The target was an Inovirus Gp2 family protein from Psychrobacter.

Target sequence: MRKQTKESSIKLNGKTLPVNTWGGKKGCYVEILEGIDDQMTTMLSHHDKVLMVRLDVHVHDRLADNEIMTDFIDRMRRWACGKYKKNKRLGYIWCRELSTDKGLHYHLVLLLNGNEVKSHYYVLEKAKQIAAHHAHRGYERVPHFGDDPMSMMIDRDIAGDYERAFEWASYLAKTRSKDNKHRSDKANNYQTSRIKPRLNEHGDIFKSGDDYKKAIAAKASRSKQTLPKTTATDKPLRMMTDAERQLPLFG

Starting minibinder sequence: VDAEIAEVERQIRALDEATERVLDAFFLGKPPFRASDLPFKFERIDRAIADAAGSGDREAAMRAVLAAFQEQWRDLYYRLGRLERERRR

Computed backbone of the complex, before any changes:
């Protein structure tokens, strides 16, 4: 973990992506930025909408390994994949940091199927339950959202969604405060999920509508048939009715 | 000691279930959550629900009640830890 950038953007896989370097005041590790891009792209190859949630998890200052976070991620994945029938995977990036004011803590980015997960509040409340249920593992505080906004929905067909979410997630890559003092030599100060991308018929990472349109157009050129209409987008989260907004929440 | 541990564990599961019901009421338009929906009496939670029922801000009300759940979890897990240490003697 040696290569850094202070530039406000980075070129990754033919894309120019914004990076939160705070006007050049914060260096970001390129390796972590690459991991963020890799897992964001991968999740979007499986799901046309991805919900990105940032969480902070605080732990006892002297934990030398990352087993608490391995356990946290495993429990979060089992919950997400068990609760939602079509949420078959959990994307993640975490970074381990040590600072005087916050102690030892992890910044997390979680990536979920945005068509299944109804709200980032469900994710937060589950994180709080995990930390409370397993406090003996060394959780120090209640997990909380990392920053404002609390989450971002990424639609792979909406221009700008990816770039804004990448810039927001790039905060995890900052060089400042990464823990090299309390961790064991074998424990990394970051980790990503290892989800493999969905591939199209050409062996390229699936990019949804463009891939479908190209395949349909190629086949249609031989038969002169009318192309089918584009499929409807995945279902959005249900909006509350006006009547439901008038109902009391608590009795 | 074993009976006390089982009781605390039941109370924790009830709060976990209630958390999802509060979220479902807020996001899915499910029926309002009431203190009587818990199989256990928790003074902290009863007070938080009563205070939230007077609020015109639904999201702030949700956050306040869920914060009370979190404090109750903390108390229950503290007690559970004490009971488990006592059992090991």

All structures were computed, and every statement about binding rests on a prediction of the interface rather than on a measurement.

Trial 1 introduced A52W into helix 2 of the starting binder, where Ala52 lay against target Phe250. The variant was an equivalent predicted binder, and the starting design remained the template. Trp52 found no stable partner, the pose shifted, and binder Val22, Phe26 and Leu28 lost contacts with the target's C-terminal segment, at no apparent cost.

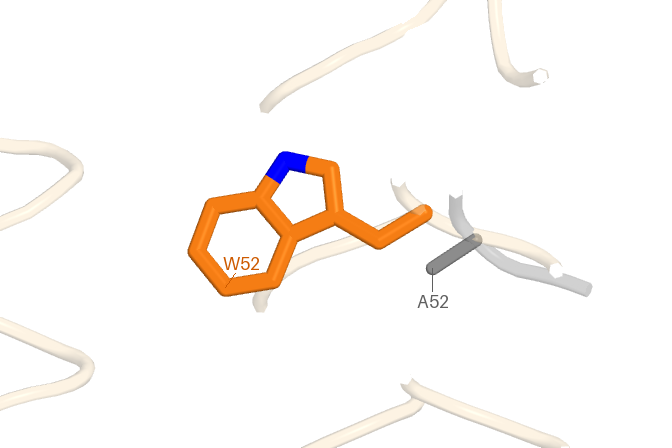
A52W, with the old side chain in gray and the new one in orange; target residues, blue in other close-ups, were too distant to be drawn. Throughout, dashed lines are the polar contacts of just the one model drawn; some don't hold up in repeat predictions, and the text doesn't count them.

Trial 2 made Y77W in helix 3, where Tyr77 rested on target Ala132 and His133 and hydrogen-bonded to the histidine. This gave a poorer predicted binder, which was set aside. It could not be placed reliably on the target; possibly the larger indole did not fit where the phenol had sat.

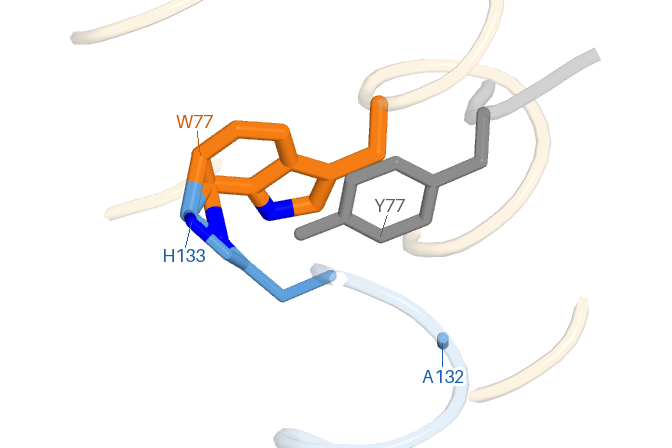
Y77W beside target Ala132 and His133.

In trial 3, V22R replaced a helix 1 valine that touched target Phe250. The variant was a poorer predicted binder than the template and was dropped. Its pose was uncertain, but a long, charged side chain would plausibly disturb the nonpolar packing around the target's phenyl ring.

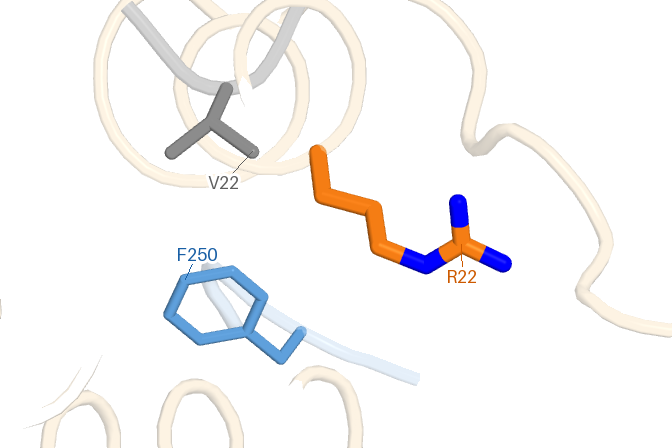
V22R, laid onto the template's pose, with target Phe250.

Trial 4 tested T19K, at a helix 1 threonine lying against target Glu125. A poorer predicted binder resulted, and threonine was retained. No dependable pose emerged. Although lysine offered a charge complementary to the glutamate, the site may have had room only for a short side chain.

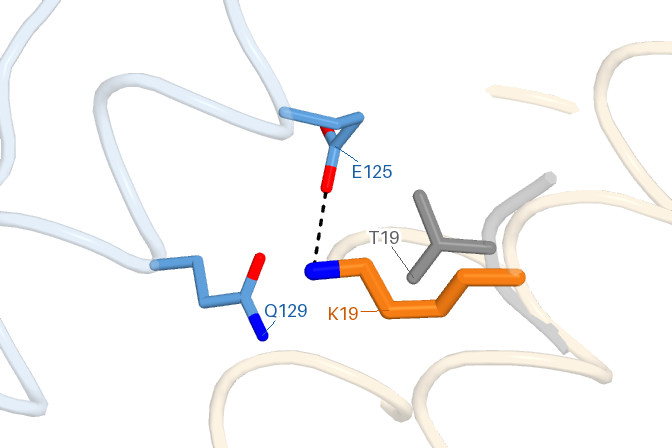
T19K with target Glu125 and Gln129.

Trial 5 made R63K in helix 3, where Arg63 hydrogen-bonded to target Tyr121. As a predicted binder the variant was on a par with the template, which was kept. Lys63 preserved the bond and leaned on the ring, while the pose moved and a few contacts elsewhere lapsed. Either long, basic side chain appeared to serve.

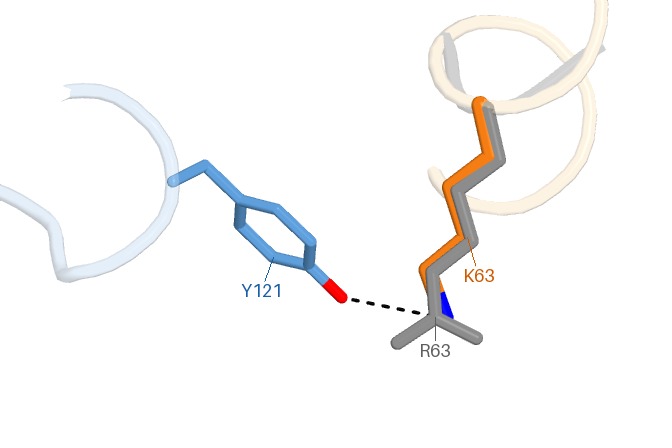
R63K with target Tyr121, the old binder laid onto the new pose.

In trial 6, W73R replaced a helix 3 tryptophan that lay across target Lys128, Gln129 and Ala132. The variant was a far better predicted binder and became the template. Arg73 kept the contacts with Gln129 and Ala132. In the shifted pose, binder Met62 reached target Phe250, while binder Leu28, Arg34 and Ile49 each lost a contact. A slender, flexible side chain may have let the helices settle together better than a rigid indole did. Its charge may also have suited nearby target Glu125, although no salt bridge was seen.

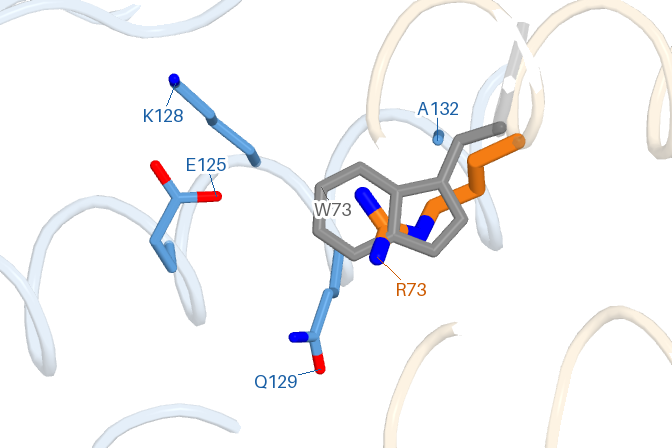
W73R among target Glu125, Lys128, Gln129 and Ala132.

Trial 7 placed A52L on the new template, in which Ala52 only grazed target Leu249 and Phe250. The result was a comparable predicted binder and was not adopted. Leu52 made no lasting contact, and binder Leu23 lost a backbone hydrogen bond to target Tyr122. The added nonpolar bulk apparently found no target surface to cover.

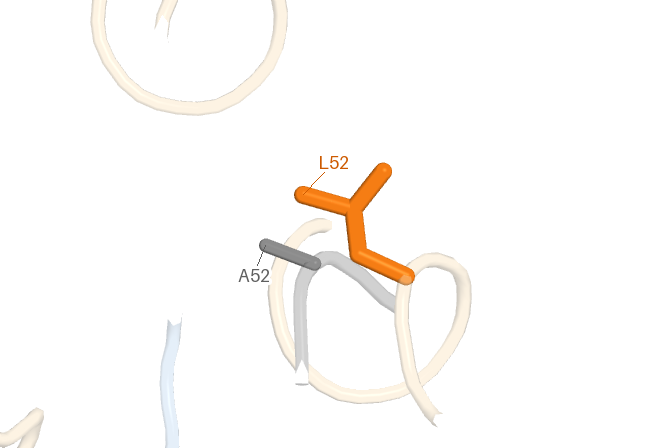
A52L, with no target residue near enough to be drawn.

Trial 8 tested R73Q, removing the arginine that rested on target Gln129 and Ala132. Glutamine made a poorer predicted binder, so arginine stayed. Gln73 merely brushed target His133, although binder Asp16 gained a hydrogen bond to target Gln129. Being polar and smaller than tryptophan thus seemed insufficient to match arginine, whose reach or charge probably mattered.

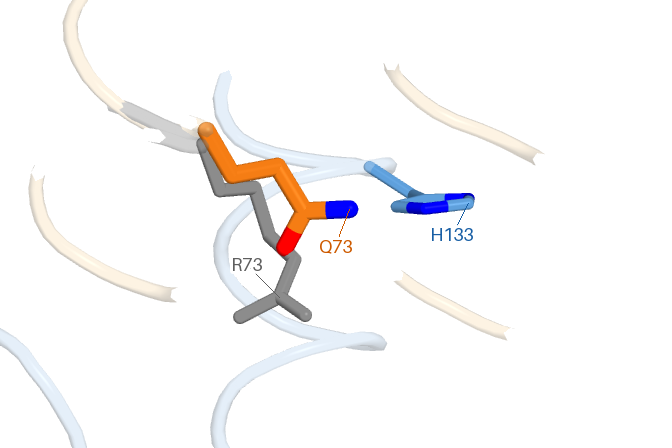
R73Q with target His133.

Trial 9 introduced E20L in helix 1, where Glu20 formed a salt bridge with target Lys83. The variant was a far poorer predicted binder and was discarded. Leu20 scarcely reached target Tyr122, the pose changed, and binder Arg63 lost its hydrogen bond to target Tyr121. The charge pair had probably helped to position helix 1, a role leucine could not fill.

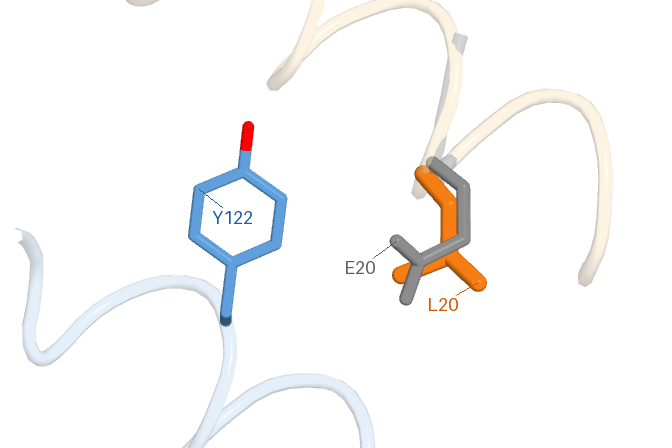
E20L with target Tyr122.

In trial 10, A53K altered a helix 2 alanine that had no stable contact with the target. This produced a better predicted binder, and the substitution was carried forward. Lys53 lay along target Phe250 and Gly251 and hydrogen-bonded to the Gly251 backbone. As the pose adjusted, binder Pro32 and Arg34 also engaged these terminal residues, while binder Leu23 and Met62 each gave up a contact. Lysine likely suited the chain end by offering methylene groups to the ring and an amine to the backbone.

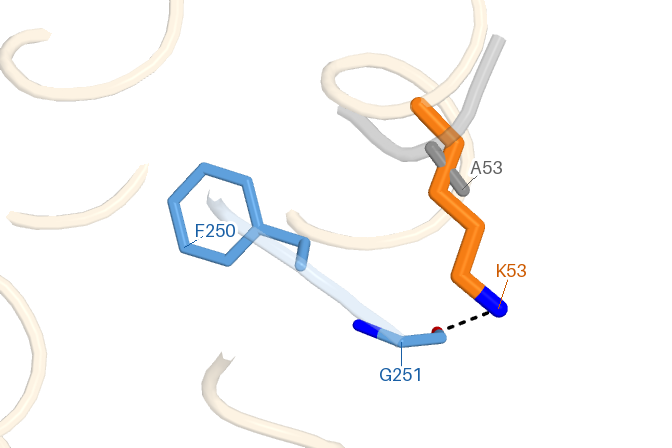
A53K with target Phe250 and Gly251.

Trial 11 made L28F at the end of helix 1, where Leu28 touched target Leu237. The variant was neither a better nor a poorer predicted binder, and the template stood. Phe28 spread over target Leu237, Arg238 and Met239, and binder Ala61 met target Phe250. The wider contact brought no evident benefit, suggesting that packing here contributed little.

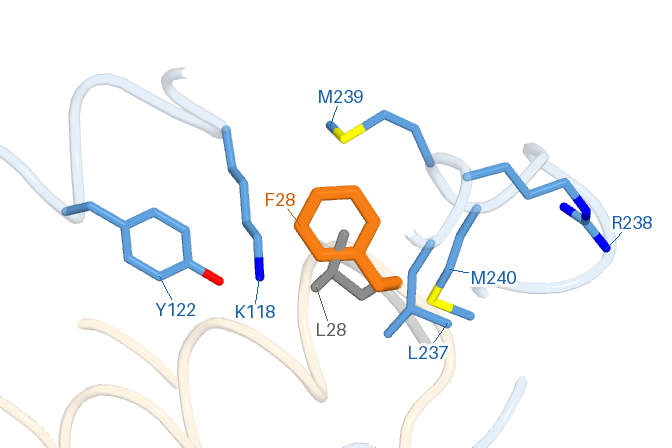
L28F with target Lys118, Tyr122 and Leu237 through Met240.

Trial 12 tested D24I, at a helix 1 aspartate hydrogen-bonded to target Tyr122. It yielded a far poorer predicted binder and was not kept. The variant had no reliable placement on the target. An isoleucine side chain cannot accept a hydrogen bond from a tyrosine hydroxyl, so loss of that polar anchor was a likely cause.

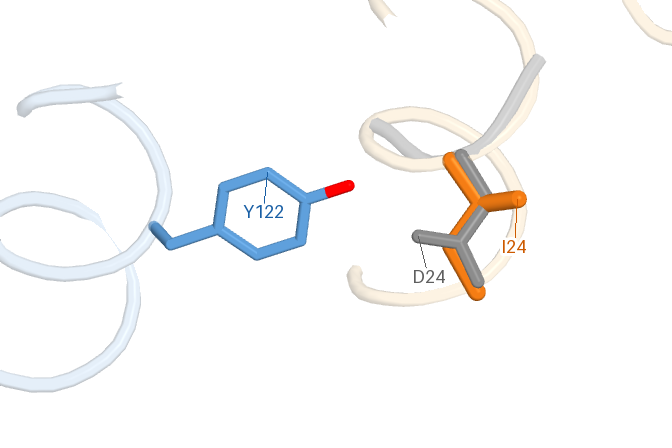
D24I, laid onto the template's pose, with target Tyr122.

Trial 13 repeated Y77W, now on the template carrying Lys53 and Arg73, where Tyr77 sat against target Ala132 and His133. The variant was a far poorer predicted binder, and tyrosine was retained. Trp77 touched target Ala131, Ala132, Ala135 and Tyr139 but no longer rested on His133. Binder Gln70 also lost its hydrogen bond to the backbone of target Lys128. The larger ring may have found room only at the expense of more useful interactions.

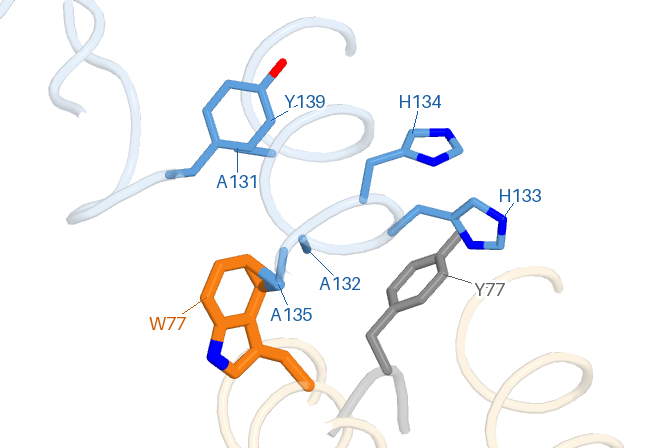
Y77W with target Ala131 through Ala135 and Tyr139.

In trial 14, G81N added a side chain in helix 3, where Gly81 made glancing contact with target His136. The outcome was a poorer predicted binder, leaving the template unchanged. Asn81 held no steady contact with the target, and the contacts did not explain the decline.

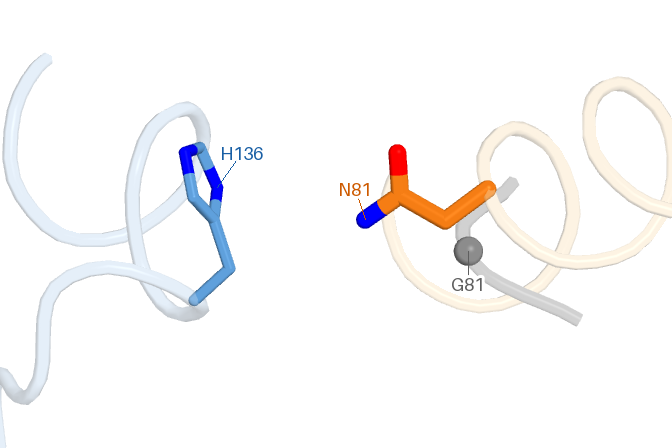
G81N near target His136.

Trial 15 introduced R74V in helix 3, where Arg74 only skimmed target Ala132, Ala135 and Val142. Valine gave a better predicted binder, which became the template. Val74 nestled against target Ala132 and Val142; binder Tyr77 gained contacts with target Ala135 and His136, and binder Tyr78 with Ala135. A compact hydrophobic residue probably matched this nonpolar patch better than arginine and let the neighboring tyrosines approach.

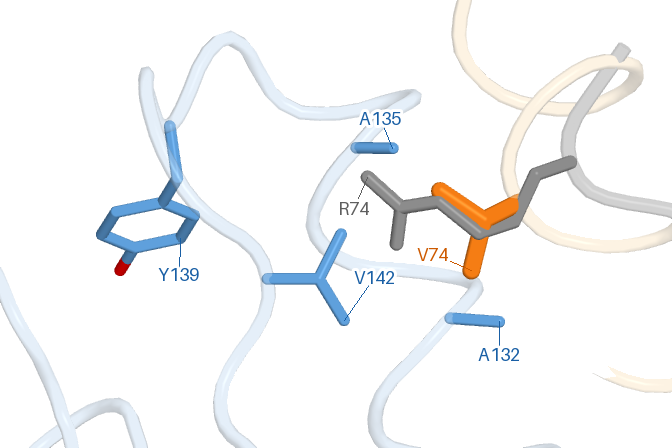
R74V with target Ala132, Ala135, Tyr139 and Val142.

Trial 16 made D16S in helix 1, where Asp16 lay against target Gln129. The variant was a similar predicted binder and was not carried forward. Ser16 hydrogen-bonded to the same glutamine, suggesting that a small polar residue sufficed and the negative charge was dispensable.

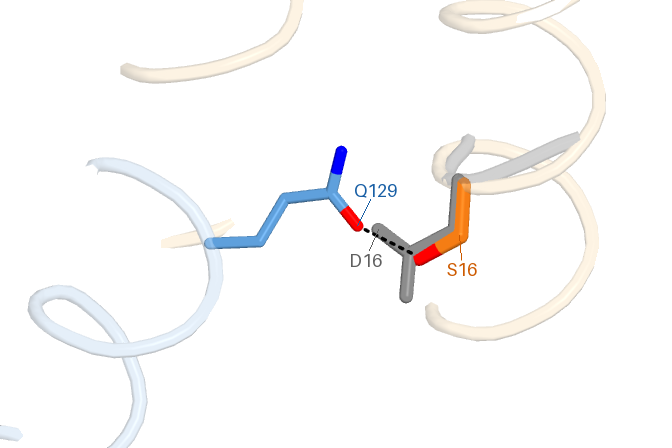
D16S with target Gln129.

Trial 17 applied A52W to the current template, in which Ala52 touched target Phe250. Once more it gave an equivalent predicted binder, and alanine stayed. Trp52 had no stable target partner, and binder Lys53 lost its packing against target Phe250 and its hydrogen bond to Gly251. New contacts from binder Ala61, Met62 and Tyr78 may have offset the losses.

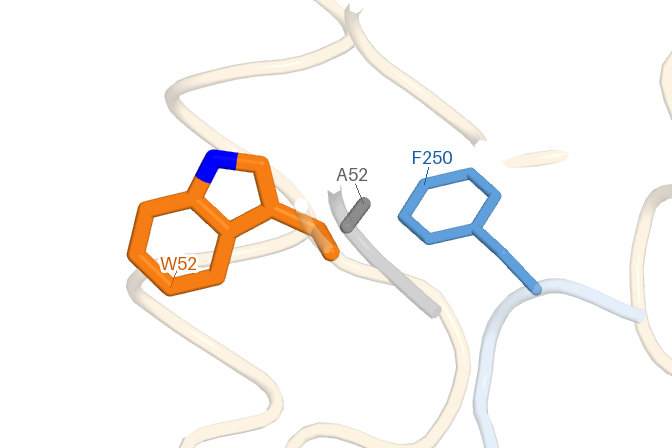
A52W with target Phe250.

The best design overall was that of trial 15, which combined A53K, W73R and R74V and was a far better predicted binder than the start, with a confidently modelled interface.

Final sequence: VDAEIAEVERQIRALDEATERVLDAFFLGKPPFRASDLPFKFERIDRAIADAKGSGDREAAMRAVLAAFQEQRVDLYYRLGRLERERRR

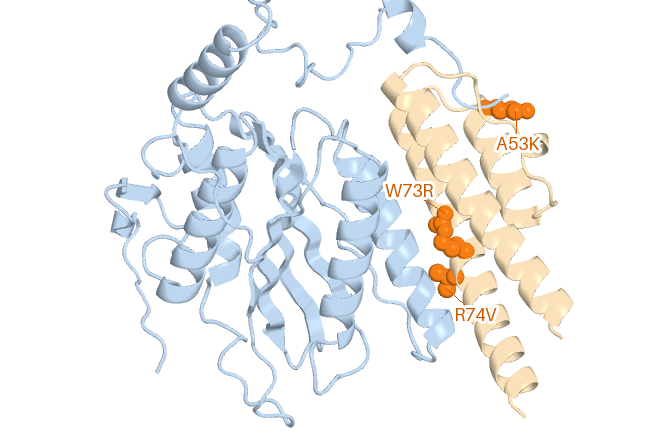
The final complex, with the target in pale blue, the binder in pale orange and the side chains that differ from the start as orange spheres.

Taken together, the predictions favored a binder that gripped both the target's helical surface from Tyr121 to His136 and its C-terminal tail. On binder helix 1, they favored acidic Glu20 and Asp24, paired with target Lys83 and Tyr122, a short Thr19 against target Glu125, and a nonpolar Val22 against target Phe250. Binder Leu23 and Phe27 covered target Tyr121 and Tyr122, and binder Phe33 formed backbone hydrogen bonds with the tail, although these three positions were never varied. On helix 2, Lys53 was preferred to alanine and reached the target's last two residues. On helix 3, the preferred set was a long, basic Arg73 over target Gln129 and Ala132, a small hydrophobic Val74 against target Ala132 and Val142, and Tyr77 against target His133.

The predictions disfavored hydrophobic replacements for the binder's acids at 20 and 24, long basic residues at 19 and 22, tryptophan at 73 or 77, glutamine at 73 and asparagine at 81. They were largely indifferent to added bulk at 28 and 52, serine at 16 and lysine at 63.